Q: The target is a flavodoxin-like domain-containing protein from Atribacterota.

Target sequence: MRVAFVYLGKDKALQQSTRYMINAFEKSGHTVKAIEIEDVSSPINLRPYDVIFIGASVVSAFGGKISPEVVNFLKGVAGMEGKKTVAYVRPSLFGTDKALRRLMANMESSGAFVTDFQAIKSDRDAQLLLERQLKKG

Starting nanobody: QVKLQESGGGLVQPGGSLRLSCASSVPVSSFNVMGWYRQAPGKQRELVAGIGRRRGTYYADSVKGRFTISRDDAKNTVFLQMNSLTTEDTAVYYCNAKRLVSGRFVDYWGQGTQVTVSS

Structure prediction before any mutation:
């Protein structure tokens, strides 16, 4: 598969979890593109990828607000209509479920199909998502 | 107790059509995503079609233009219309639903319905 990971690079915990998952996909023989949102200066087209992972940070203690950079990226991105996608967040103390639902809603508004979702606090949470996404029949 | 029950499978000739139904014991609007998976003998289970909470759809490349997923909230049912069937579509078809519950992913599966496309 050709897999893209789009995430906020300035959140180092999110970056570390993202790199952990990228390494697992590459080790399994997939081609992976890492896209740090800070490096995106113009609209990009994600149509060439088979699966797109979108990572966000919870930026409020309550209410489940997610990184505005991720929301703005999703408003401008092309190639998301009918695309298979996965949502993940670095959680906060509260509001993690609201943040995941908000991220998924923004992804769906871009036209994407969100097939899976996970709050990732540690490598174990990343492993749970990887088991579902790299599962062999 | 969440239960998903598939129906509408059977034997059909190539070029024929079938409509699969997945009845839910709870409102289908309570799920974050629903979909149809299939598994042919000796193959991995694959996602065939999905429908999101906001009714956005996904189709595997092998079925695009031939299959249509839809959701009827009043009937608590998700459908898969399968047209122009080929022998490669022969599989057990499973209904699936996913829900975010108290910070975790919860996955629900039906028991499956056999679809056989035979010349």
């Amino acid at each position: 598969m050709r897999v893209a990971f789009v995430y906020l690079g300035k959140d180092k915990a999110l970056q570390q979890s993202t790199r952990y998952m990228i390494n697992a996909f590459e080790k399994s023989g997939h081609t992976v593109k890492a896209i740090e949102i800070e490096d995106v200066s113009s609209p990009i087209n994600l149509r060439p990828y088979d699966v797109i992972f979108i990572g966000a940070s919870v930026v409020s203690a309550f209410g489940g607000k997610i990184s505005p950079e991720v929301v703005n990226f999703l408003k401008g991105v092309a190639g998301m209509e009918g695309k298979k996608t996965v949502a993940y967040v670095r959680p906060s103390l509260f509001g993690t479920d609201k943040a995941l639902r908000r991220l998924m809603a923004n992804m769906e508004s871009s036209g994407a199909f969100v097939t899976d979702f996970q709050a990732i606090k540690s490598d174990r949470d990343a492993q749970l998502l990887l088991e579902r996404q790299l599962k062999k029949g | 107790q969440v239960k998903l029950q598939e129906s509408g499978g059977g034997l059909v000739q190539p070029g024929g059509s079938l409509r699969l139904s997945c009845a839910s014991s709870v409102p289908v609007s309570s799920f974050n995503v629903m979909g149809w998976y299939r598994q042919a003998p000796g193959k991995q289970r694959e996602l065939v079609a999905g429908i999101g909470r906001r009714r956005g759809t996904y189709y595997a490349d092998s079925v695009k233009g031939r299959f249509t997923i839809s959701r009827d909230d009043a009937k608590n049912t998700v459908f898969l219309q399968m047209n122009s069937l080929t022998t490669e579509d022969t599989a057990v078809y499973y209904c699936n639903a996913k829900r975010l519950v108290s910070g975790r992913f919860v996955d629900y599966w039906g028991q499956g319905t056999q679809v056989t496309v035979s010349s």

A: All structures and effects on binding here are model predictions, with nothing measured.

Q: Numbering each chain sequentially, take serine in place of the binder's Arg104, in CDR3. True or false: this changes binding very little.

A: False; predicted binding improves. Arginine has no steady partner, whereas serine hydrogen-bonds to target Gln118, as the backbone of binder Gly103 now does too. Binder Leu100 loses a backbone hydrogen bond to target Arg101, but the shorter side chain seems to seat the loop better. This candidate becomes the reference.

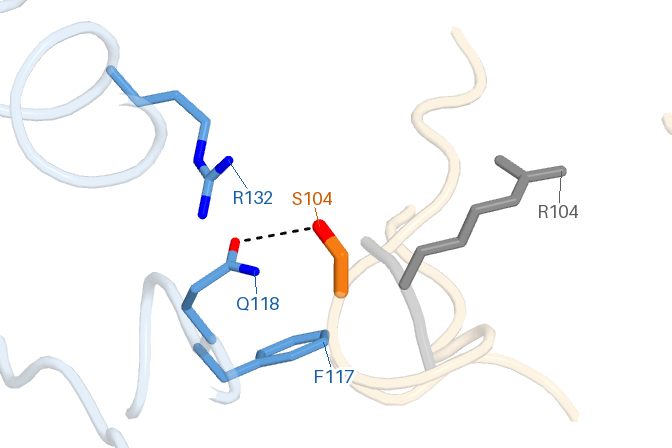
Serine in place of Arg104 near target Phe117, Gln118 and Arg132, with the old side chain gray, the new orange and target residues blue. Each close-up shows one of several predicted models, with close polar atoms joined by dashes; a bond that most other predictions lack is treated as absent in the text.

Q: Is a candidate with phenylalanine in place of Tyr58, in CDR2, and aspartate in place of Ser104 a stronger binder?

A: No, it is predicted to be weaker. Phenylalanine still rests against target Lys84 and Phe113, but aspartate loses the hydrogen bond to target Gln118, and a new one from binder Tyr37 to target Lys136 does not compensate. An unpaired charge may be costly, though this pair cannot establish that. The reference stays.

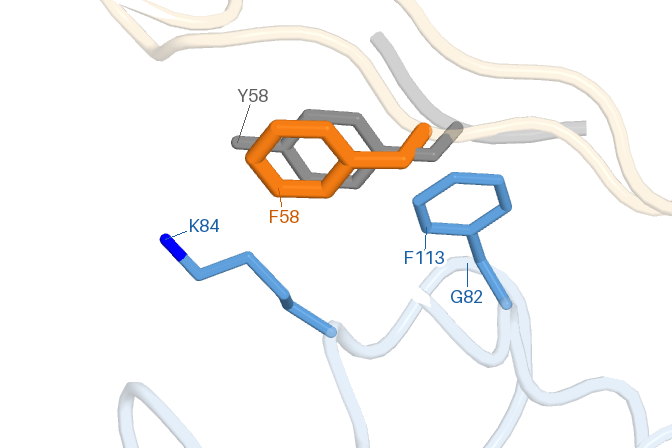
Phenylalanine in place of Tyr58, beside target Lys84 and Phe113.

Q: How would you classify the effect on binding of alanine in place of Gly56, in CDR2?

A: Predicted binding increases. Glycine only grazes target Phe113, while alanine packs against target Glu108 and makes a backbone hydrogen bond to it. The methyl group probably adds contact and steadies the loop. Ala56 joins the reference.

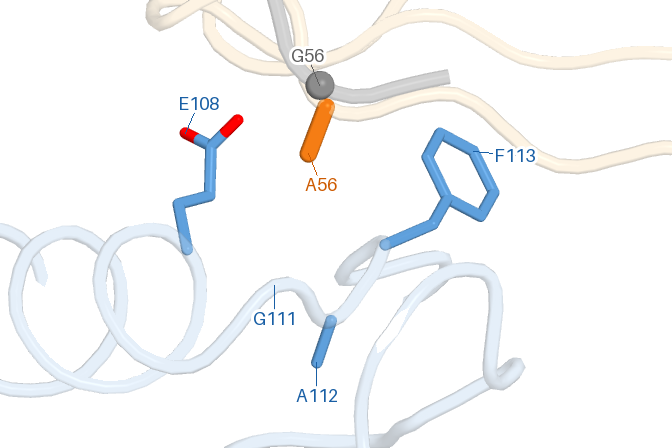
Alanine in place of Gly56, near target Glu108 and Phe113.

Q: Is binding worse or better with asparagine in place of Gly50, in CDR2?

A: Far worse, by prediction. Glycine lies just within reach of target Phe113, and there may be no room for a side chain. With asparagine, the complex is too uncertain for its contacts to be read. Glycine stays.

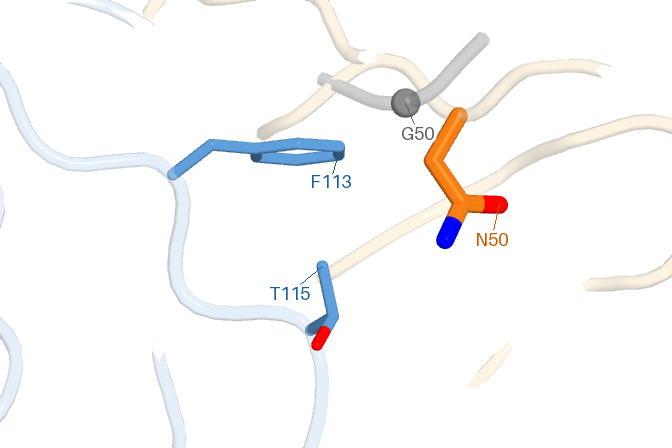
Asparagine in place of Gly50, near target Phe113 and Thr115.

Q: What consequence does alanine in place of Val33, in CDR1, have?

A: Essentially none for predicted binding. Valine touches target Phe113 and Phe117, and alanine keeps only Phe113, so the second contact appears dispensable. The reference keeps valine.

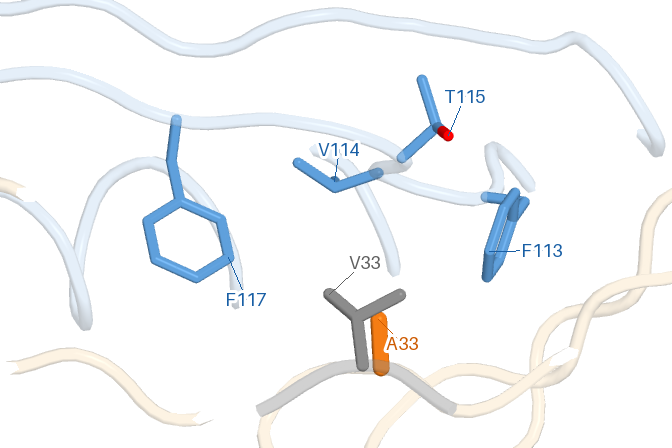
Alanine in place of Val33, near target Phe113 and Phe117.

Q: Is glycine in place of Arg55, with lysine in place of Tyr58, an upgrade?

A: No, a large predicted downgrade. Binder position 55 hardly meets target Glu108 either way, and lysine still lies against target Lys84 and Phe113. Binder Phe105 gains target Asp116, but Ala56 loses its hydrogen bond to target Glu108 and Val33 leaves target Phe117. Glycine could loosen CDR2, or the two lysines could repel each other. Neither swap is kept.

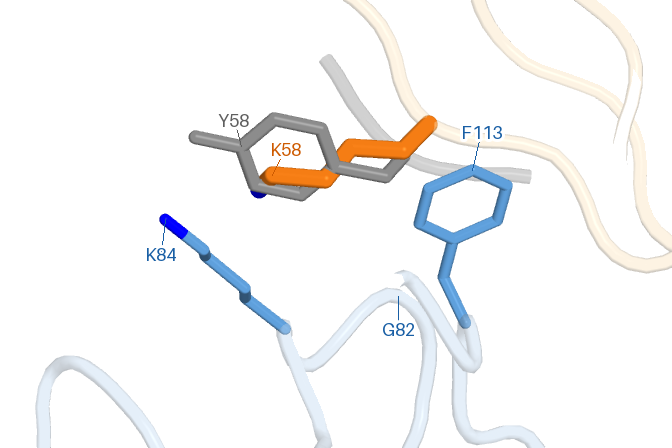
Lysine in place of Tyr58, beside target Lys84 and Phe113.

Q: True or false: glutamine in place of Met34, in CDR1, changes binding very little.

A: True, as modelled. Both residues only brush target Phe113, so the added polarity probably matters little to the interface. Methionine remains.

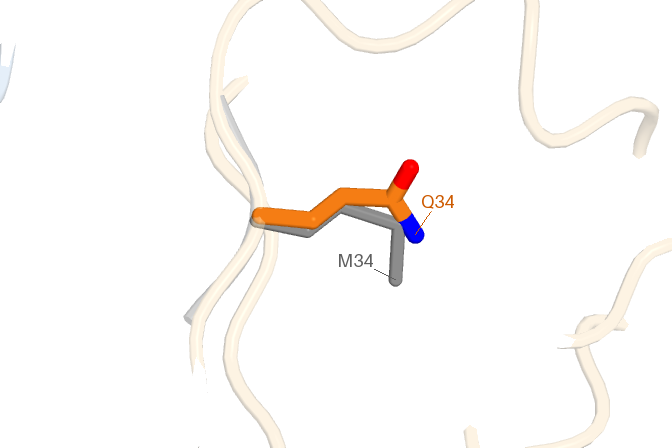
Glutamine in place of Met34, with no target residue close enough to draw.

Q: Does threonine in place of Val101, in CDR3, make a stronger binder?

A: No, it is expected to bind about as well. The two are similar in shape and scarcely reach target Asp97, and the hydroxyl finds no target partner. Valine stays.

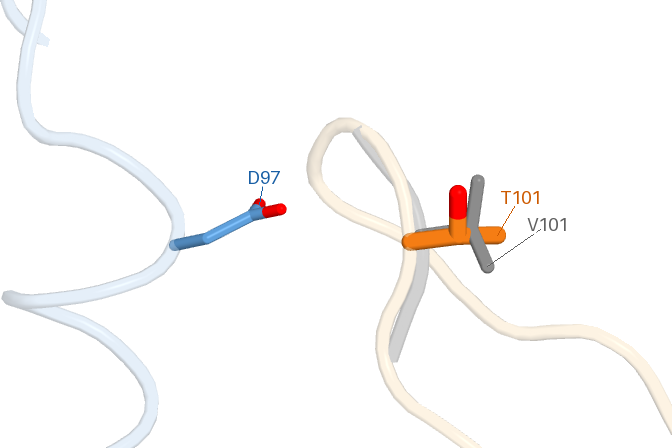
Threonine in place of Val101, near target Asp97.

Q: Is binding increased, decreased or unchanged by leucine in place of Arg54, in CDR2, with proline in place of Phe105, in CDR3?

A: Increased, in the prediction. Like arginine, leucine packs on target Ala105 and Glu108, with a backbone hydrogen bond to the latter. Proline retains phenylalanine's contacts with target Phe117 and Arg132, while binder Val33 loses target Phe117. These contacts do not explain the gain. Proline may stiffen CDR3, or leucine may suit the target helix, but neither can be credited alone. Both enter the reference.

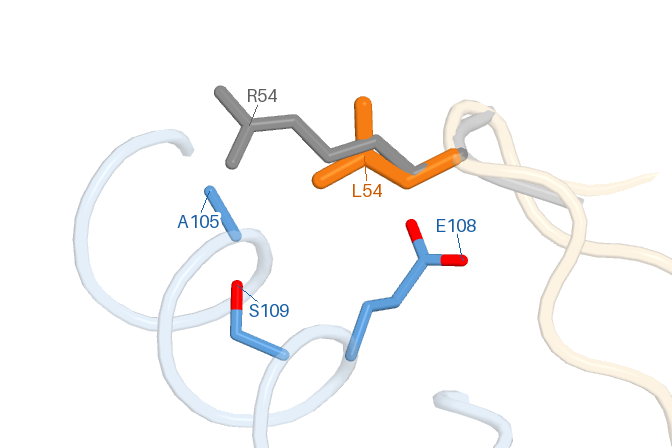
Leucine in place of Arg54, near target Ala105 and Glu108.

Q: On this reference, is binding worse or better with asparagine in place of Gly50?

A: Predicted binding is far worse. Asparagine presses on target Phe113, and CDR2 seems displaced. Binder Arg53 and Leu54 lose their backbone hydrogen bonds to target Glu108, and Leu54 leaves target Ala105. New contacts, including a salt bridge from binder Arg53 to target Glu108, do not repay this. Glycine is retained.

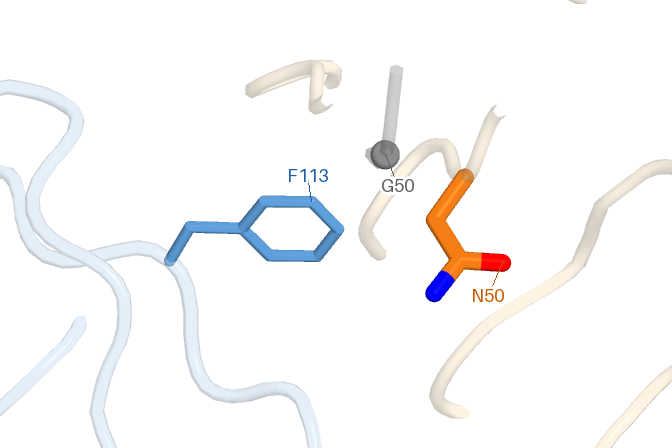
Asparagine in place of Gly50, beside target Phe113.

Q: What does leucine in place of Ser102, in CDR3, do to binding?

A: Little or nothing, by prediction. The hydrogen bond to target Asp97 comes from the binder's backbone, which leucine supplies equally well. Serine stays.

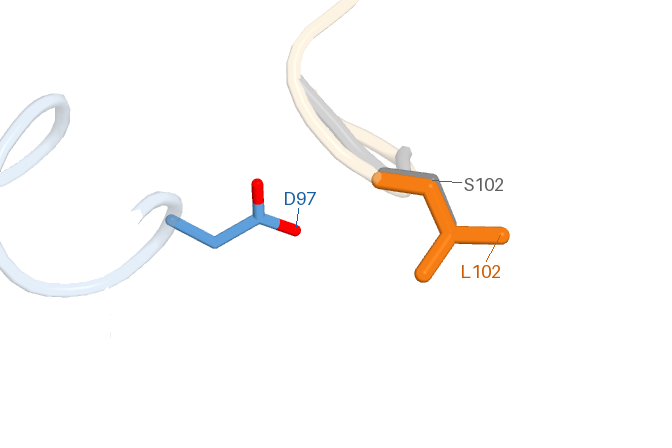
Leucine in place of Ser102, near target Asp97.

Q: Is arginine in place of Ser102, with isoleucine in place of Ser104, an upgrade?

A: No, more of a predicted sidegrade. Arginine keeps the backbone bond to target Asp97. Isoleucine only skims target Gln118, and binder positions 103 and 104 both lose their hydrogen bonds to it, while binder Arg55 gains a backbone bond to target Glu108. Either the changes offset each other or the Gln118 bonds are not essential. The reference stands.

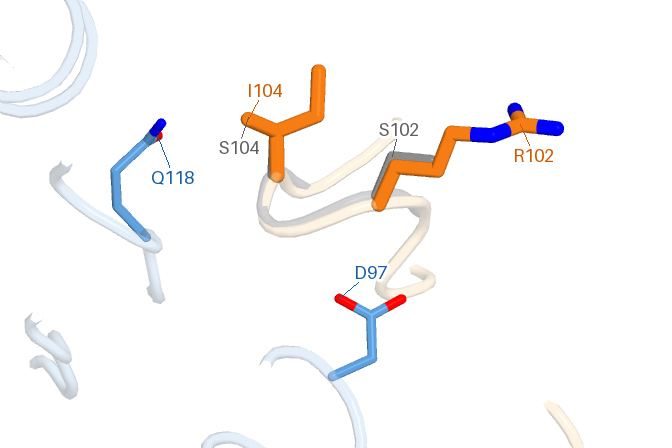
Isoleucine in place of Ser104 and arginine in place of Ser102, near target Gln118 and Asp97.

Q: True or false: alanine in place of Arg53, in CDR2, changes binding very little.

A: True, as computed. Alanine makes the same backbone hydrogen bond to target Glu108, suggesting that the long, charged side chain contributes little. Arginine remains.

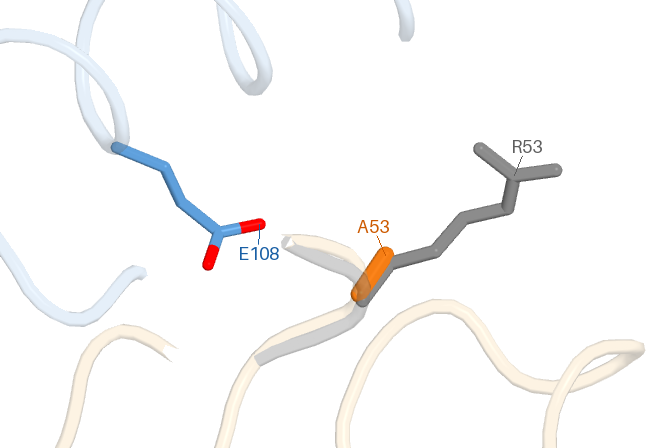
Alanine in place of Arg53, near target Glu108.

Q: Is the candidate with lysine in place of Leu54 a stronger binder?

A: No, its predicted binding is similar. Lysine's hydrocarbon stem can stand in for leucine against target Ala105 and Glu108, and the backbone bond survives. An extra hydrogen bond to target Ser109 brings no clear benefit, so leucine stays.

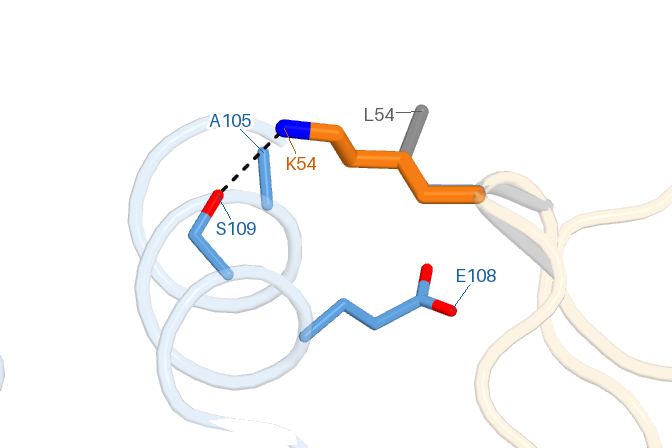
Lysine in place of Leu54, near target Ala105, Glu108 and Ser109.

Q: How would you classify binding with valine in place of Tyr58 and phenylalanine in place of Ser104?

A: Decreased, according to the model. Valine keeps target Phe113 but loses target Lys84. Phenylalanine trades serine's hydrogen bond for packing on target Gln118 and Leu128. Binder Arg53 gains a salt bridge to target Glu108, but it and Leu54 lose their backbone bonds there, and Leu54 leaves target Ala105. Either swap could be shifting the binder, and both are dropped.

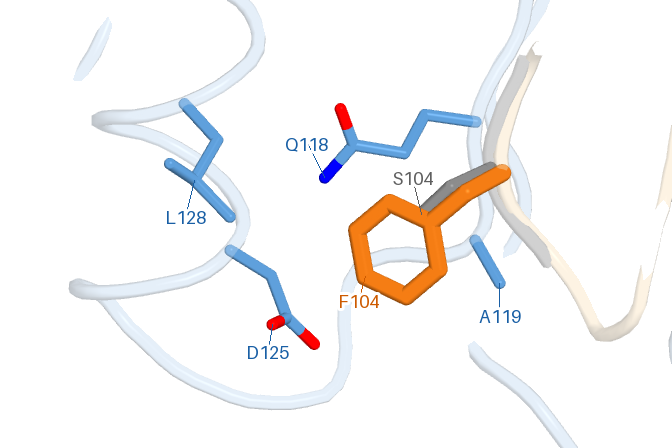
Phenylalanine in place of Ser104, near target Gln118 and Leu128.

Q: Is binding worse or better with only phenylalanine in place of Tyr58?

A: Neither; the prediction is about the same. The ring still packs on target Lys84 and Phe113, so the hydroxyl seems unnecessary. This points to Asp104 as the trouble in the earlier pair, although the reference has since changed. Tyrosine stays.

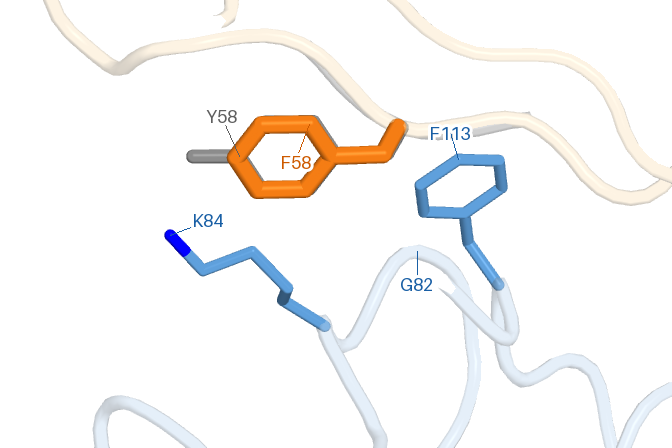
Phenylalanine in place of Tyr58, near target Gly82, Lys84 and Phe113.

Q: What consequence does leucine in place of Gly50 have?

A: Predicted binding becomes much weaker. Leucine gains packing on target Phe113 and Thr115, yet binder Arg53 and Leu54 lose their backbone bonds to target Glu108, and Leu54 loses target Ala105. Polar and hydrophobic side chains cause the same disruption, so bulk is the likely cause. Glycine remains.

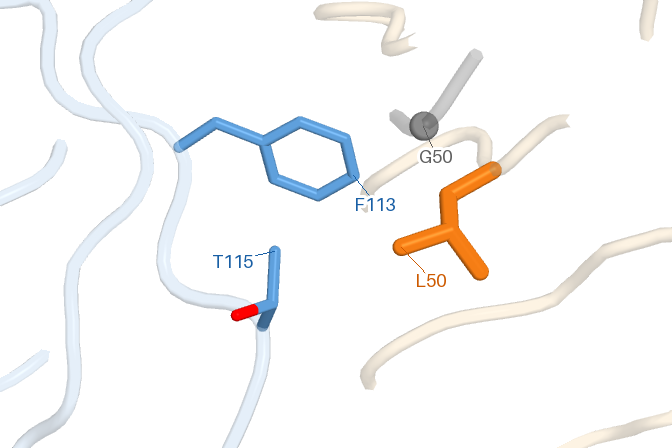
Leucine in place of Gly50, beside target Phe113 and Thr115.

Q: Is histidine in place of Tyr58 an upgrade?

A: No, a sidegrade in the model. Its ring preserves the packing on target Lys84 and Phe113, and a new hydrogen bond to the backbone of target Gly82 adds no evident advantage. Tyrosine is kept.

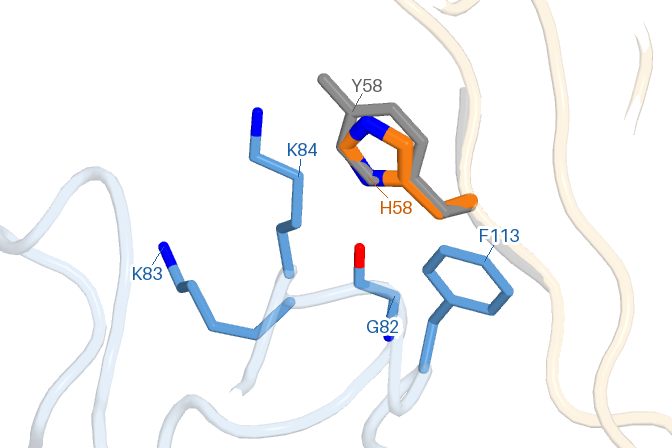
Histidine in place of Tyr58, near target Gly82, Lys84 and Phe113.

Q: Which design is best overall?

A: The one with Leu54, Ala56, Ser104 and Pro105. It is predicted to bind far better than the start, with a confidently modelled interface.

Final sequence: QVKLQESGGGLVQPGGSLRLSCASSVPVSSFNVMGWYRQAPGKQRELVAGIGRLRATYYADSVKGRFTISRDDAKNTVFLQMNSLTTEDTAVYYCNAKRLVSGSPVDYWGQGTQVTVSS

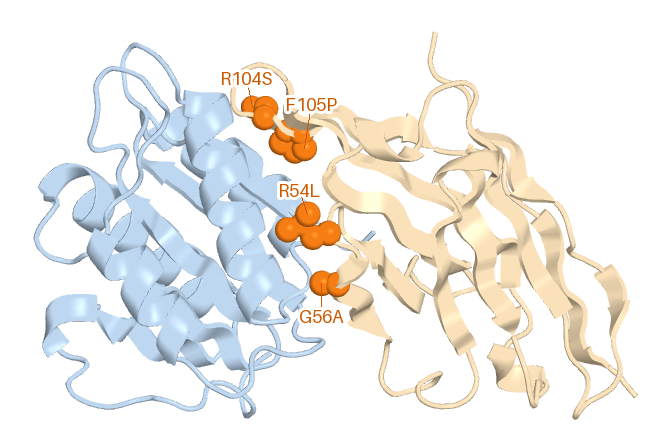
The final complex, target pale blue and binder pale orange, with side chains that differ from the start as orange spheres.

Q: What does this target want from a binder?

A: The predictions favor a CDR2 whose backbone meets target Glu108 at binder positions 53, 54 and 56. That goes with alanine at 56, leucine or lysine at 54 against target Ala105, and an aromatic ring at 58 against target Lys84 and Phe113.

In CDR3, they favor backbone bonds from 102 and 103 to target Asp97, serine at 104 beside target Gln118, and proline at 105, a gain seen only alongside Leu54. Binder Asn32, Lys98 and Leu100 also pack on target Phe117, though their importance is untested. Positions 33, 34, 53, 101 and 102 tolerate the swaps tried.

Above all, the predictions favor keeping glycine at 50, since added bulk there appears to pull CDR2 out of position. Glycine at 55, lysine or valine at 58, and aspartate or phenylalanine at 104 also warrant caution, though each appears only in a paired swap.